# A nanobody against a helical patch on an anti-sigma factor antagonist

A largely nonpolar protein surface poses a problem of shape: a binder must displace water from it without crowding it or stranding a charge. On this anti-sigma factor antagonist from Actinoplanes, the site consists of helices and adjoining loops, with leucine, isoleucine and valine bordered by charged residues. All structures and outcomes described here are model predictions, untested by experiment.

Target: MTTAPQWSAHVTEEGDTNTVALTGELDLLVADELTQLLITRLDRPGTVRVIADLTAVTFLDSAALGSLIVAYRHAQETGERFTLANPTRPVRRILDISGVYDILTDAA

Starting nanobody: QVQLQESGGGLVQAGGSLRLSCAASGTISSFLLIGWYRQAPGKERELVAGIVLSLLEMYADSVKSRFTISRDNAKNTVYLQMNSLKPEDTAVYYCAAIPDIDSDELYWGQGTQVTVSS

This is the structural model for those sequences.
């Protein structure tokens, strides 16, 4: 019996940049764990930037959006950068209607 | 299902200040977005300032440092403090909200006119 996780994360570190490749469905059930993962990456000594790669994220609810916003605010407070990359079409729509796309992707 | 009522608009001279209020039905602290849009004559509505999930305040570049969004959760009210007003801030200002992520609709108030004279 195989119980595949709802989500997974793969971290790649290159210099002062950590890229967190997220996979699956990000919702209320994983929001706390997601927040903790992202904050841990941001607090890693020598880190200047954390990128959440959303290429494989198929779903995002408001709780998980909140986790991404908390990571963004943490980075602002500590002088680091937190950005999202490669949102899928449904995730991009959520970022657009909430108005946070430009802020969280540095598209400006 | 969300009702929004703006107040506080009016006529003011350039350099002056106004404070807009928006009374909302529902619990604004849980809203995906609540904030202010404006529409100048002949232009499309644009976001002025918003609060996302009670976690992040956003501002249009044109109003940064001059406008401040705030809220009073006990009164279920959001405010827009507008300082150093310019004639180009002249518009109808709308309170707007998206109560949850599953909604495709922005809910709108009726709007309040702000006119900034030279």
């Amino acid at each position: 019996m195989t119980t595949a996780p709802q989500w997974s994360a793969h971290v790649t570190e290159e210099g002062d940049t950590n890229t967190v490749a997220l996979t699956g469905e990000l919702d209320l059930l994983v929001a706390d764990e997601l927040t903790q993962l992202l904050i841990t990456r941001l607090d890693r000594p020598g880190t200047v930037r954390v990128i959440a790669d959303l290429t494989a994220v198929t779903f995002l609810d408001s709780a998980a959006l909140g986790s991404l916003i908390v990571a963004y605010r943490h980075a602002q407070e500590t002088g680091e950068r937190f950005t999202l990359a490669n949102p899928t079409r449904p995730v991009r729509r959520i970022l657009d209607i909430s108005g946070v796309y430009d802020i969280l992707t540095d598209a400006a | 299902q969300v009702q929004l009522q703006e107040s506080g608009g009016g006529l003011v001279q350039a350099g002056g200040s106004l404070r807009l209020s928006c009374a909302a039905s529902g619990t604004i602290s849980s809203f995906l977005l609540i904030g202010w849009y404006r529409q100048a004559p002949g232009k499309e509505r644009e976001l002025v300032a918003g609060i996302v999930l009670s976690l992040l305040e956003m501002y249009a570049d044109s109003v940064k440092s001059r406008f401040t969004i705030s809220r009073d959760n006990a009164k279920n009210t959001v405010y827009l403090q507008m300082n150093s007003l310019k004639p180009e801030d002249t518009a109808v200002y709308y309170c707007a909200a998206i109560p949850d992520i599953d909604s495709d609709e922005l809910y709108w108030g009726q709007g309040t006119q702000v006119t900034v004279s030279s």

Numbering is sequential along each chain, not by antibody convention. Each step edits the nanobody and is compared with the reference, the best design so far.

## The margins and CDR3

The first step changes glutamate 57 to aspartate in CDR2 and serine 103 to histidine in CDR3. The variant wins on predicted affinity and becomes the reference. Position 57 makes no lasting contact either way, and His103, like the serine, only grazes target Arg93 and Ile97. Backbone hydrogen bonds appear elsewhere, from binder Leu55 to target Arg73 and binder Ile101 to target Arg93, suggesting an indirect benefit that neither edit can claim alone.

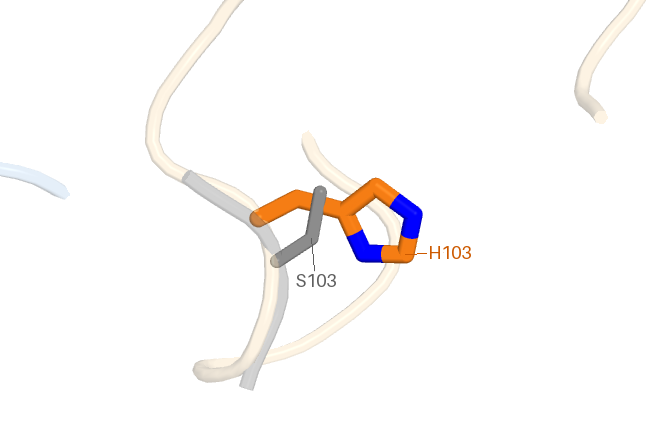
Serine 103 to histidine, old side chain gray and new orange, with no target residue (blue in later close-ups) near enough to draw. Throughout, dashed lines are the polar contacts of just the one model drawn; the discussion ignores those that don't recur across predictions.

With valine 52 to tyrosine in CDR2 and isoleucine 101 to proline in CDR3, affinity will probably fall sharply. No reliable pose emerges. Val52 ordinarily lies against target Ile69 and Val100, and Ile101 against target Asp61 and Ile94. Tyrosine may crowd the first site, while proline restricts the loop's backbone.

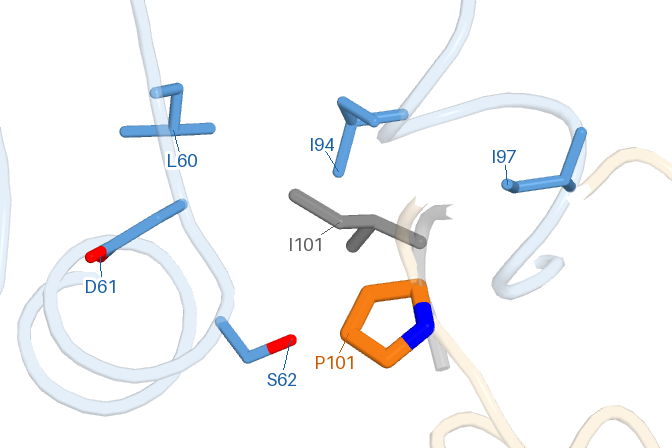
Isoleucine 101 to proline, overlaid on the earlier pose beside target Asp61 and Ile94.

The isoleucine 101 to leucine form is predicted to perform on a par with the reference, and is not kept. Leucine retains target Asp61 and Ile94 and adds Ser62, but the backbone bond to Arg93 disappears, as does binder Leu32's packing on target Ile97. Gains and losses apparently cancel.

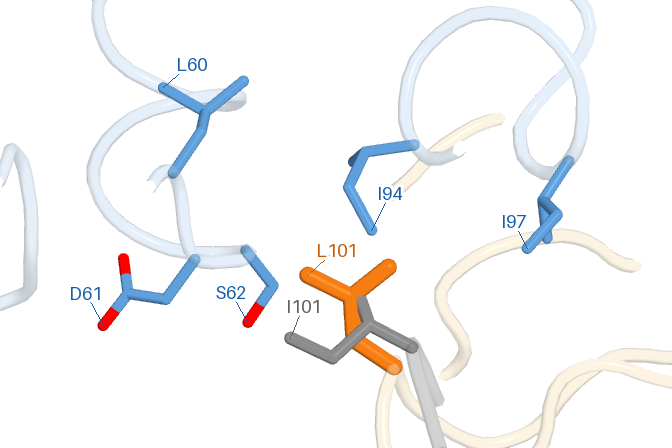
Isoleucine 101 to leucine near target Asp61, Ser62 and Ile94.

## CDR2 along the helix, and its neighbours

The leucine 53 to isoleucine variant loses on predicted affinity. This CDR2 side chain keeps target Leu65 but trades Ser62 for Ile69. Since the two residues are isomers, the likely cause is shape: isoleucine branches nearer the backbone.

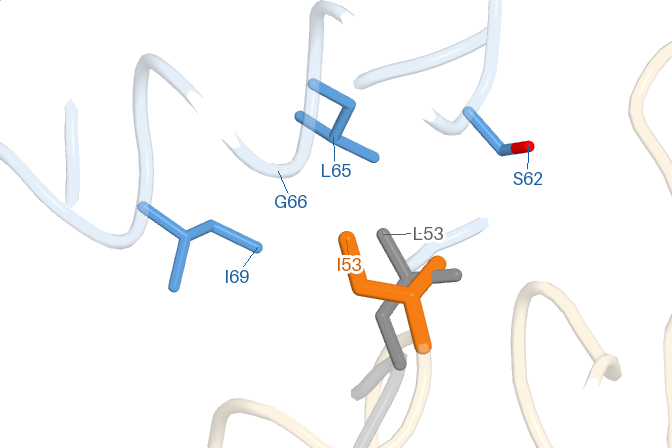
Leucine 53 to isoleucine beside target Ser62, Leu65 and Ile69.

Changing leucine 55 to tryptophan, also in CDR2, is expected to cut affinity steeply. Leucine covers target Gly66, Ile69 and Val70, whereas tryptophan yields no dependable pose. Glycine leaves a shallow hollow on a helix, probably too small here for an indole ring.

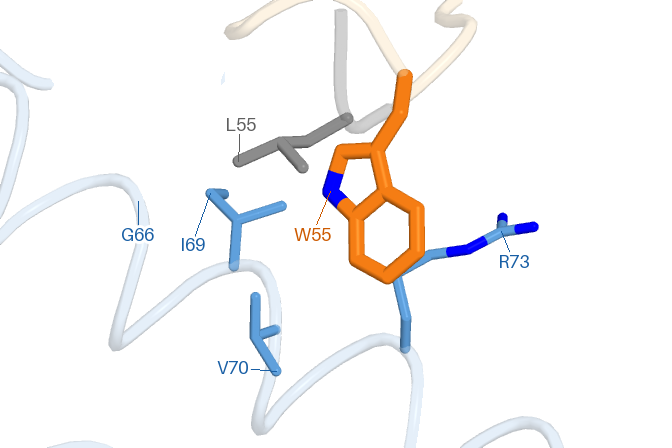
Leucine 55 to tryptophan at target Gly66, Ile69, Val70 and Arg73.

With leucine 53 to proline and leucine 56 to tyrosine, the design is predicted to perform far below the reference. These CDR2 leucines normally meet target Ser62 and Leu65, and target Tyr72, respectively; the variant cannot be placed with confidence. Proline could distort the loop, or tyrosine overfill its site.

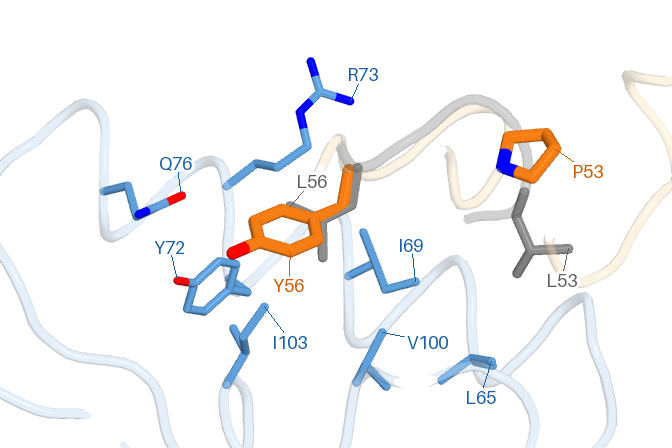
Leucine 53 to proline and leucine 56 to tyrosine, overlaid on the earlier pose near target Leu65, Ile69 and Tyr72.

The next step combines leucine 32 to tyrosine and leucine 33 to arginine in CDR1 with leucine 55 to phenylalanine and leucine 56 to tyrosine. It loses heavily on predicted affinity. In the reference, Leu32 rests on target Ile97 and Ser98, which Leu33 only brushes. Enlarging both loops leaves the pose uncertain, plausibly through crowding, with no single edit identifiable as the cause.

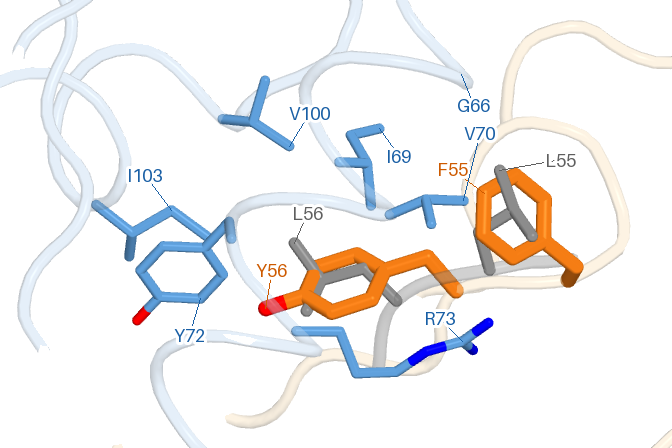
Leucine 55 to phenylalanine and leucine 56 to tyrosine near target Ile69, Val70 and Tyr72.

After leucine 53 to phenylalanine and, in CDR3, aspartate 102 to leucine, affinity will probably drop a long way. No convincing pose remains. Asp102 merely skirts target Arg93, so suspicion falls more on the ring replacing Leu53 against target Ser62 and Leu65.

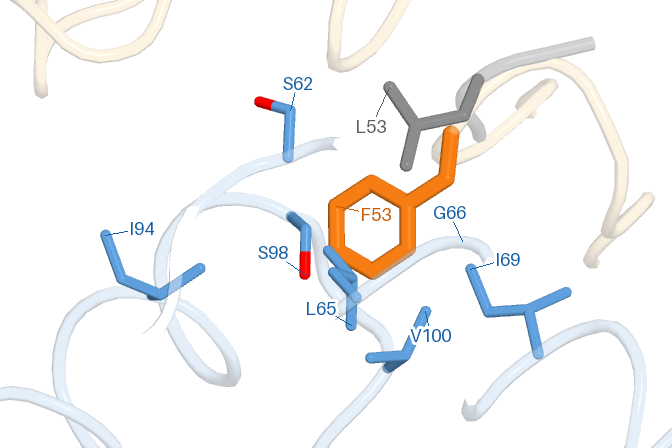
Leucine 53 to phenylalanine, overlaid on the earlier pose by target Ser62, Leu65 and Ile69.

The form with valine 52 to histidine and leucine 56 to serine performs much worse than the reference in the prediction. Its placement is unresolved. Histidine brings a polar ring to target Ile69 and Val100, and serine offers little to cover target Tyr72; either could weaken the nonpolar contact.

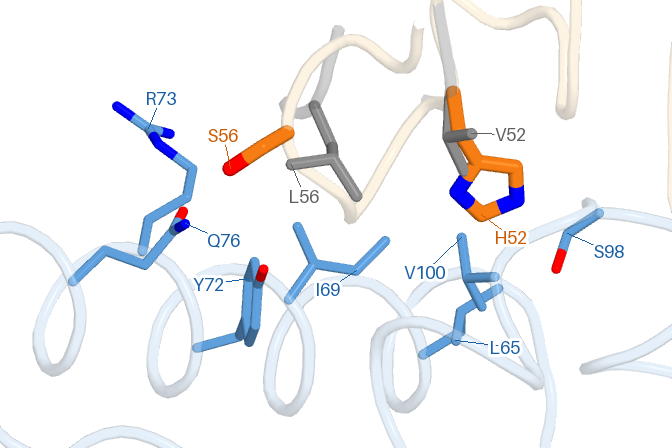
Valine 52 to histidine and leucine 56 to serine, overlaid on the earlier pose near target Ile69, Tyr72 and Val100.

Pairing leucine 53 to phenylalanine with leucine 55 to isoleucine brings a large predicted loss. Both side chains stay nonpolar, yet no firm pose replaces the leucines' packing between target Ser62 and Val70. Hydrophobicity alone seems insufficient.

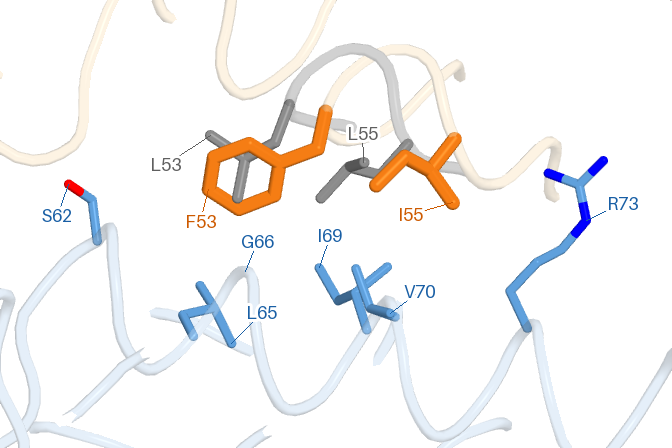
Leucine 53 to phenylalanine and leucine 55 to isoleucine along target Ser62, Leu65, Gly66 and Val70.

With valine 52 to phenylalanine, leucine 53 to isoleucine, leucine 55 to methionine and isoleucine 98 to proline, affinity is expected to plunge. The model settles on no pose. CDR2's fit around target Ile69 is reshaped while CDR3 gives up the isoleucine touching target Ile97, so the causes cannot be separated.

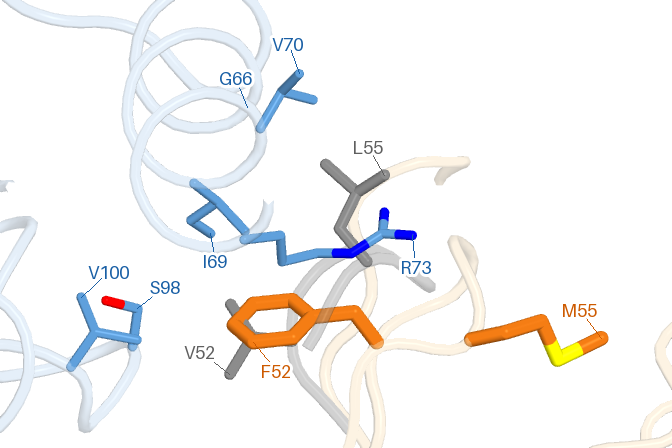
Valine 52 to phenylalanine and leucine 55 to methionine, overlaid on the earlier pose near target Ile69, Val70 and Val100.

## Charge in CDR1 and CDR2

The leucine 32 to arginine form is predicted to fare far worse than the reference. Packing on target Ile97 and Ser98 gives way to glancing contact with Ile94 and Ser98. Binder Ile101 also loses target Ile94 and its bond to Arg93, suggesting that the long cation disturbs CDR3.

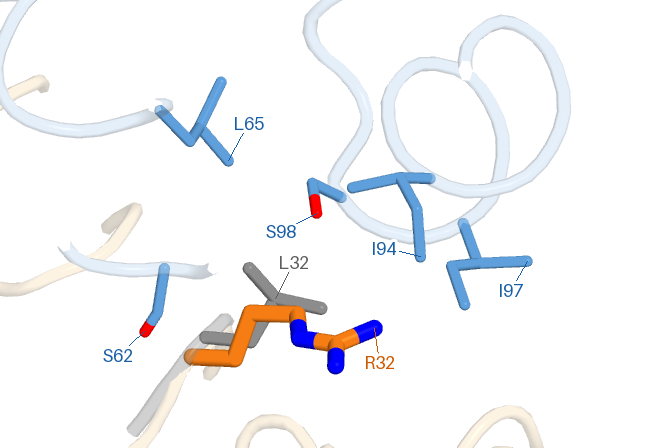
Leucine 32 to arginine near target Ile94, Ile97 and Ser98.

The variant with leucine 53 to glutamate and aspartate 102 to tyrosine loses on predicted affinity. Glu53 keeps target Ser62 and Leu65, adds Ile69 and hydrogen-bonds to Ser62, while position 102 still only grazes target Arg93. The bond may not repay the cost of stripping water from a carboxylate, though tyrosine could contribute.

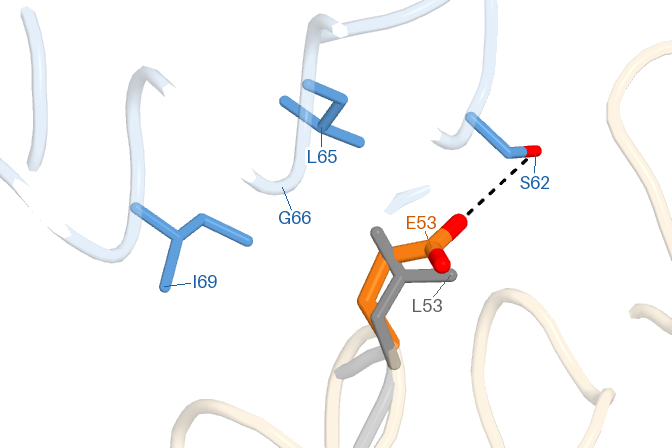
Leucine 53 to glutamate beside target Ser62, Leu65 and Ile69.

With leucine 55 to aspartate, affinity will probably decrease greatly. No trustworthy pose is found, despite the nearby positive charge of target Arg73. A short, charged side chain presumably cannot replace leucine over target Gly66, Ile69 and Val70.

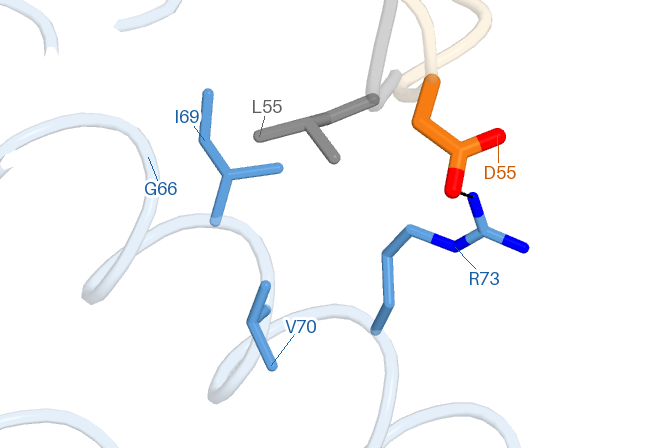
Leucine 55 to aspartate by target Gly66, Ile69, Val70 and Arg73.

## The flanking target loops and the Ile94 helix

A further step makes leucine 32 to aspartate, methionine 58 to valine, aspartate 102 to leucine and leucine 106 to histidine. This form is predicted to outperform the reference and replaces it. Leu102 now packs against target Phe59, Asp61 and Ile94, a plausible but unisolated source of the gain. Asp32 leaves target Ile97 and Ser98 and just brushes Ser62. In CDR2, Val58 keeps target Gly99 and Ile103 but releases Val100; position 106, in CDR3, remains without steady contact.

Other binder residues adjust. Leu56 gains target Ile69, and Ile98 loses target Ile97. Ile101 picks up target Ser62 and Ile97, giving up Asp61 and the bond to Arg93.

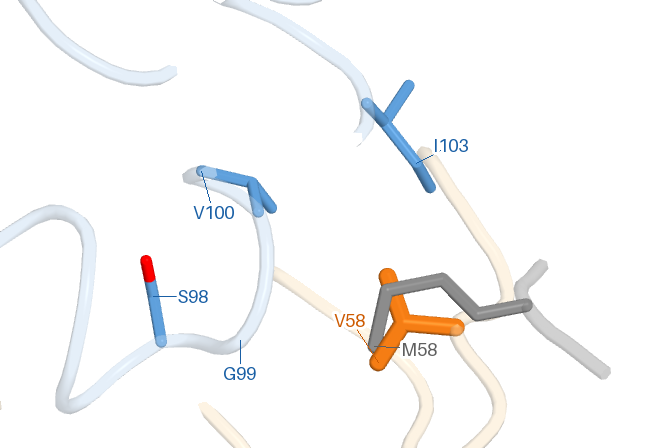
Methionine 58 to valine near target Gly99, Val100 and Ile103.

The aspartate 32 to asparagine variant ties on predicted affinity and is set aside. Both residues only skim target Ser62, so the negative charge seems dispensable. Binder Leu102 loses target Ile94 without evident cost.

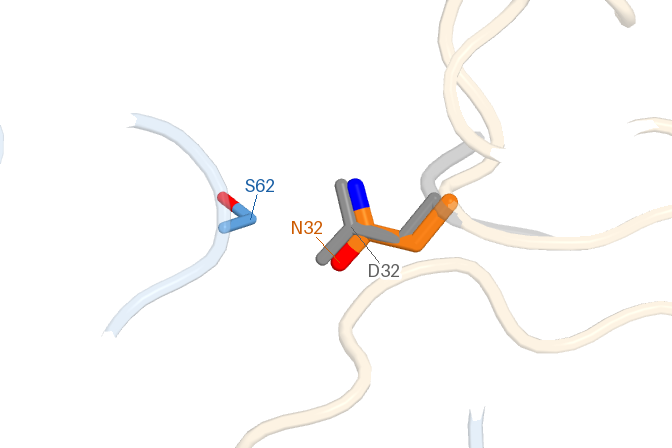
Aspartate 32 to asparagine beside target Ser62.

With valine 52 to arginine and leucine 102 to tyrosine, affinity is expected to fall drastically. The pose becomes uncertain. Arginine would bring bulk and charge to target Ile69, Ser98 and Val100, while tyrosine may not reproduce leucine's fit at target Phe59, Asp61 and Ile94.

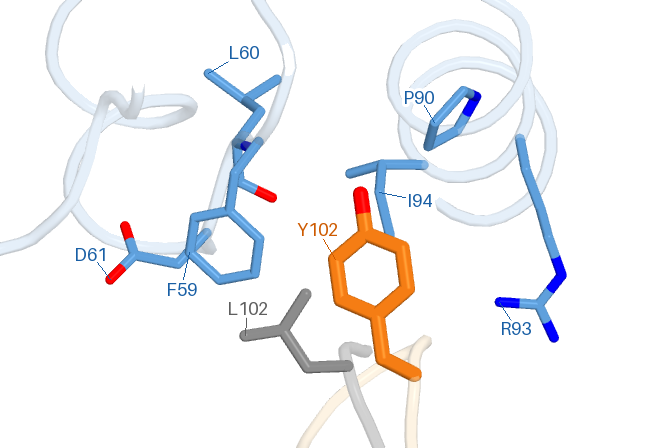
Leucine 102 to tyrosine, overlaid on the earlier pose near target Phe59, Asp61 and Ile94.

Tried again, isoleucine 101 to leucine is predicted to perform better than the reference and is carried forward. Leucine keeps target Ile94 and Ile97 and exchanges Ser62 for Ser98. The same edit was neutral earlier; now there is no bond to Arg93 to forfeit, and it may use space vacated by binder Leu32.

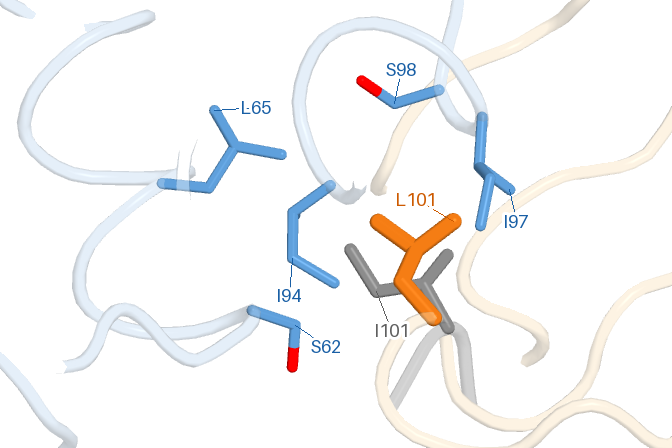
Isoleucine 101 to leucine against target Ile94, Ile97 and Ser98.

The variant combining leucine 33 to asparagine, valine 52 to tyrosine, leucine 56 to tyrosine and leucine 102 to asparagine loses badly on predicted affinity. It has no well-defined pose. Both tyrosines may crowd target Ile69, and Asn102 withdraws nonpolar cover from target Phe59 and Ile94; Leu33 had little contact to lose.

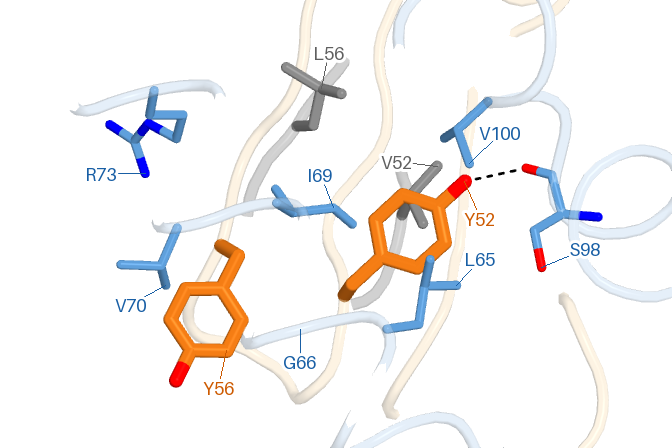
Valine 52 to tyrosine and leucine 56 to tyrosine near target Ile69, Arg73 and Val100.

## What the site asks of a binder

The best design overall carries Asp32, Asp57, Val58, Leu101, Leu102, His103 and His106. Its interface is confidently modelled, and its predicted affinity far exceeds that of the start.

Final nanobody: QVQLQESGGGLVQAGGSLRLSCAASGTISSFDLIGWYRQAPGKERELVAGIVLSLLDVYADSVKSRFTISRDNAKNTVYLQMNSLKPEDTAVYYCAAIPDLLHDEHYWGQGTQVTVSS

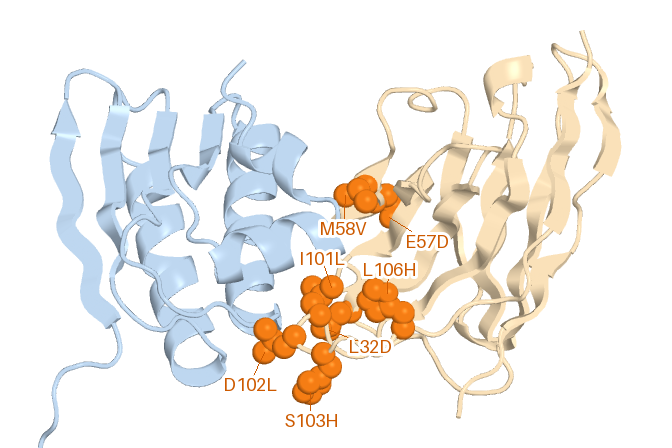
The final complex, target pale blue and binder pale orange, with side chains that differ from the start as orange spheres.

The predictions favor aliphatic side chains of closely matched shape. In CDR2, these are Val52 against target Ile69, Ser98 and Val100; Leu53 against Ser62 and Leu65; Leu55 over Gly66 and Ile69, with its backbone bonded to Arg73; Leu56 against Ile69 and Tyr72; and Val58 against Gly99 and Ile103. The evidence is most direct at 53 and 55, since 52, 56 and 58 change only in combinations.

In CDR3, they favor Leu101 on target Ile94, Ile97 and Ser98, and Leu102 on target Phe59, Asp61 and Ile94. Binder Asp104, never edited, supplies a salt bridge to target Arg93. In this setting, binder position 32 accepts a small polar residue.

The predictions disfavor arginine at 32, isoleucine at 53, and aromatic rings or charges in place of CDR2's packing residues. Proline appears only in combinations that lose heavily. Even a swap between isomers deserves retesting once its neighbours change.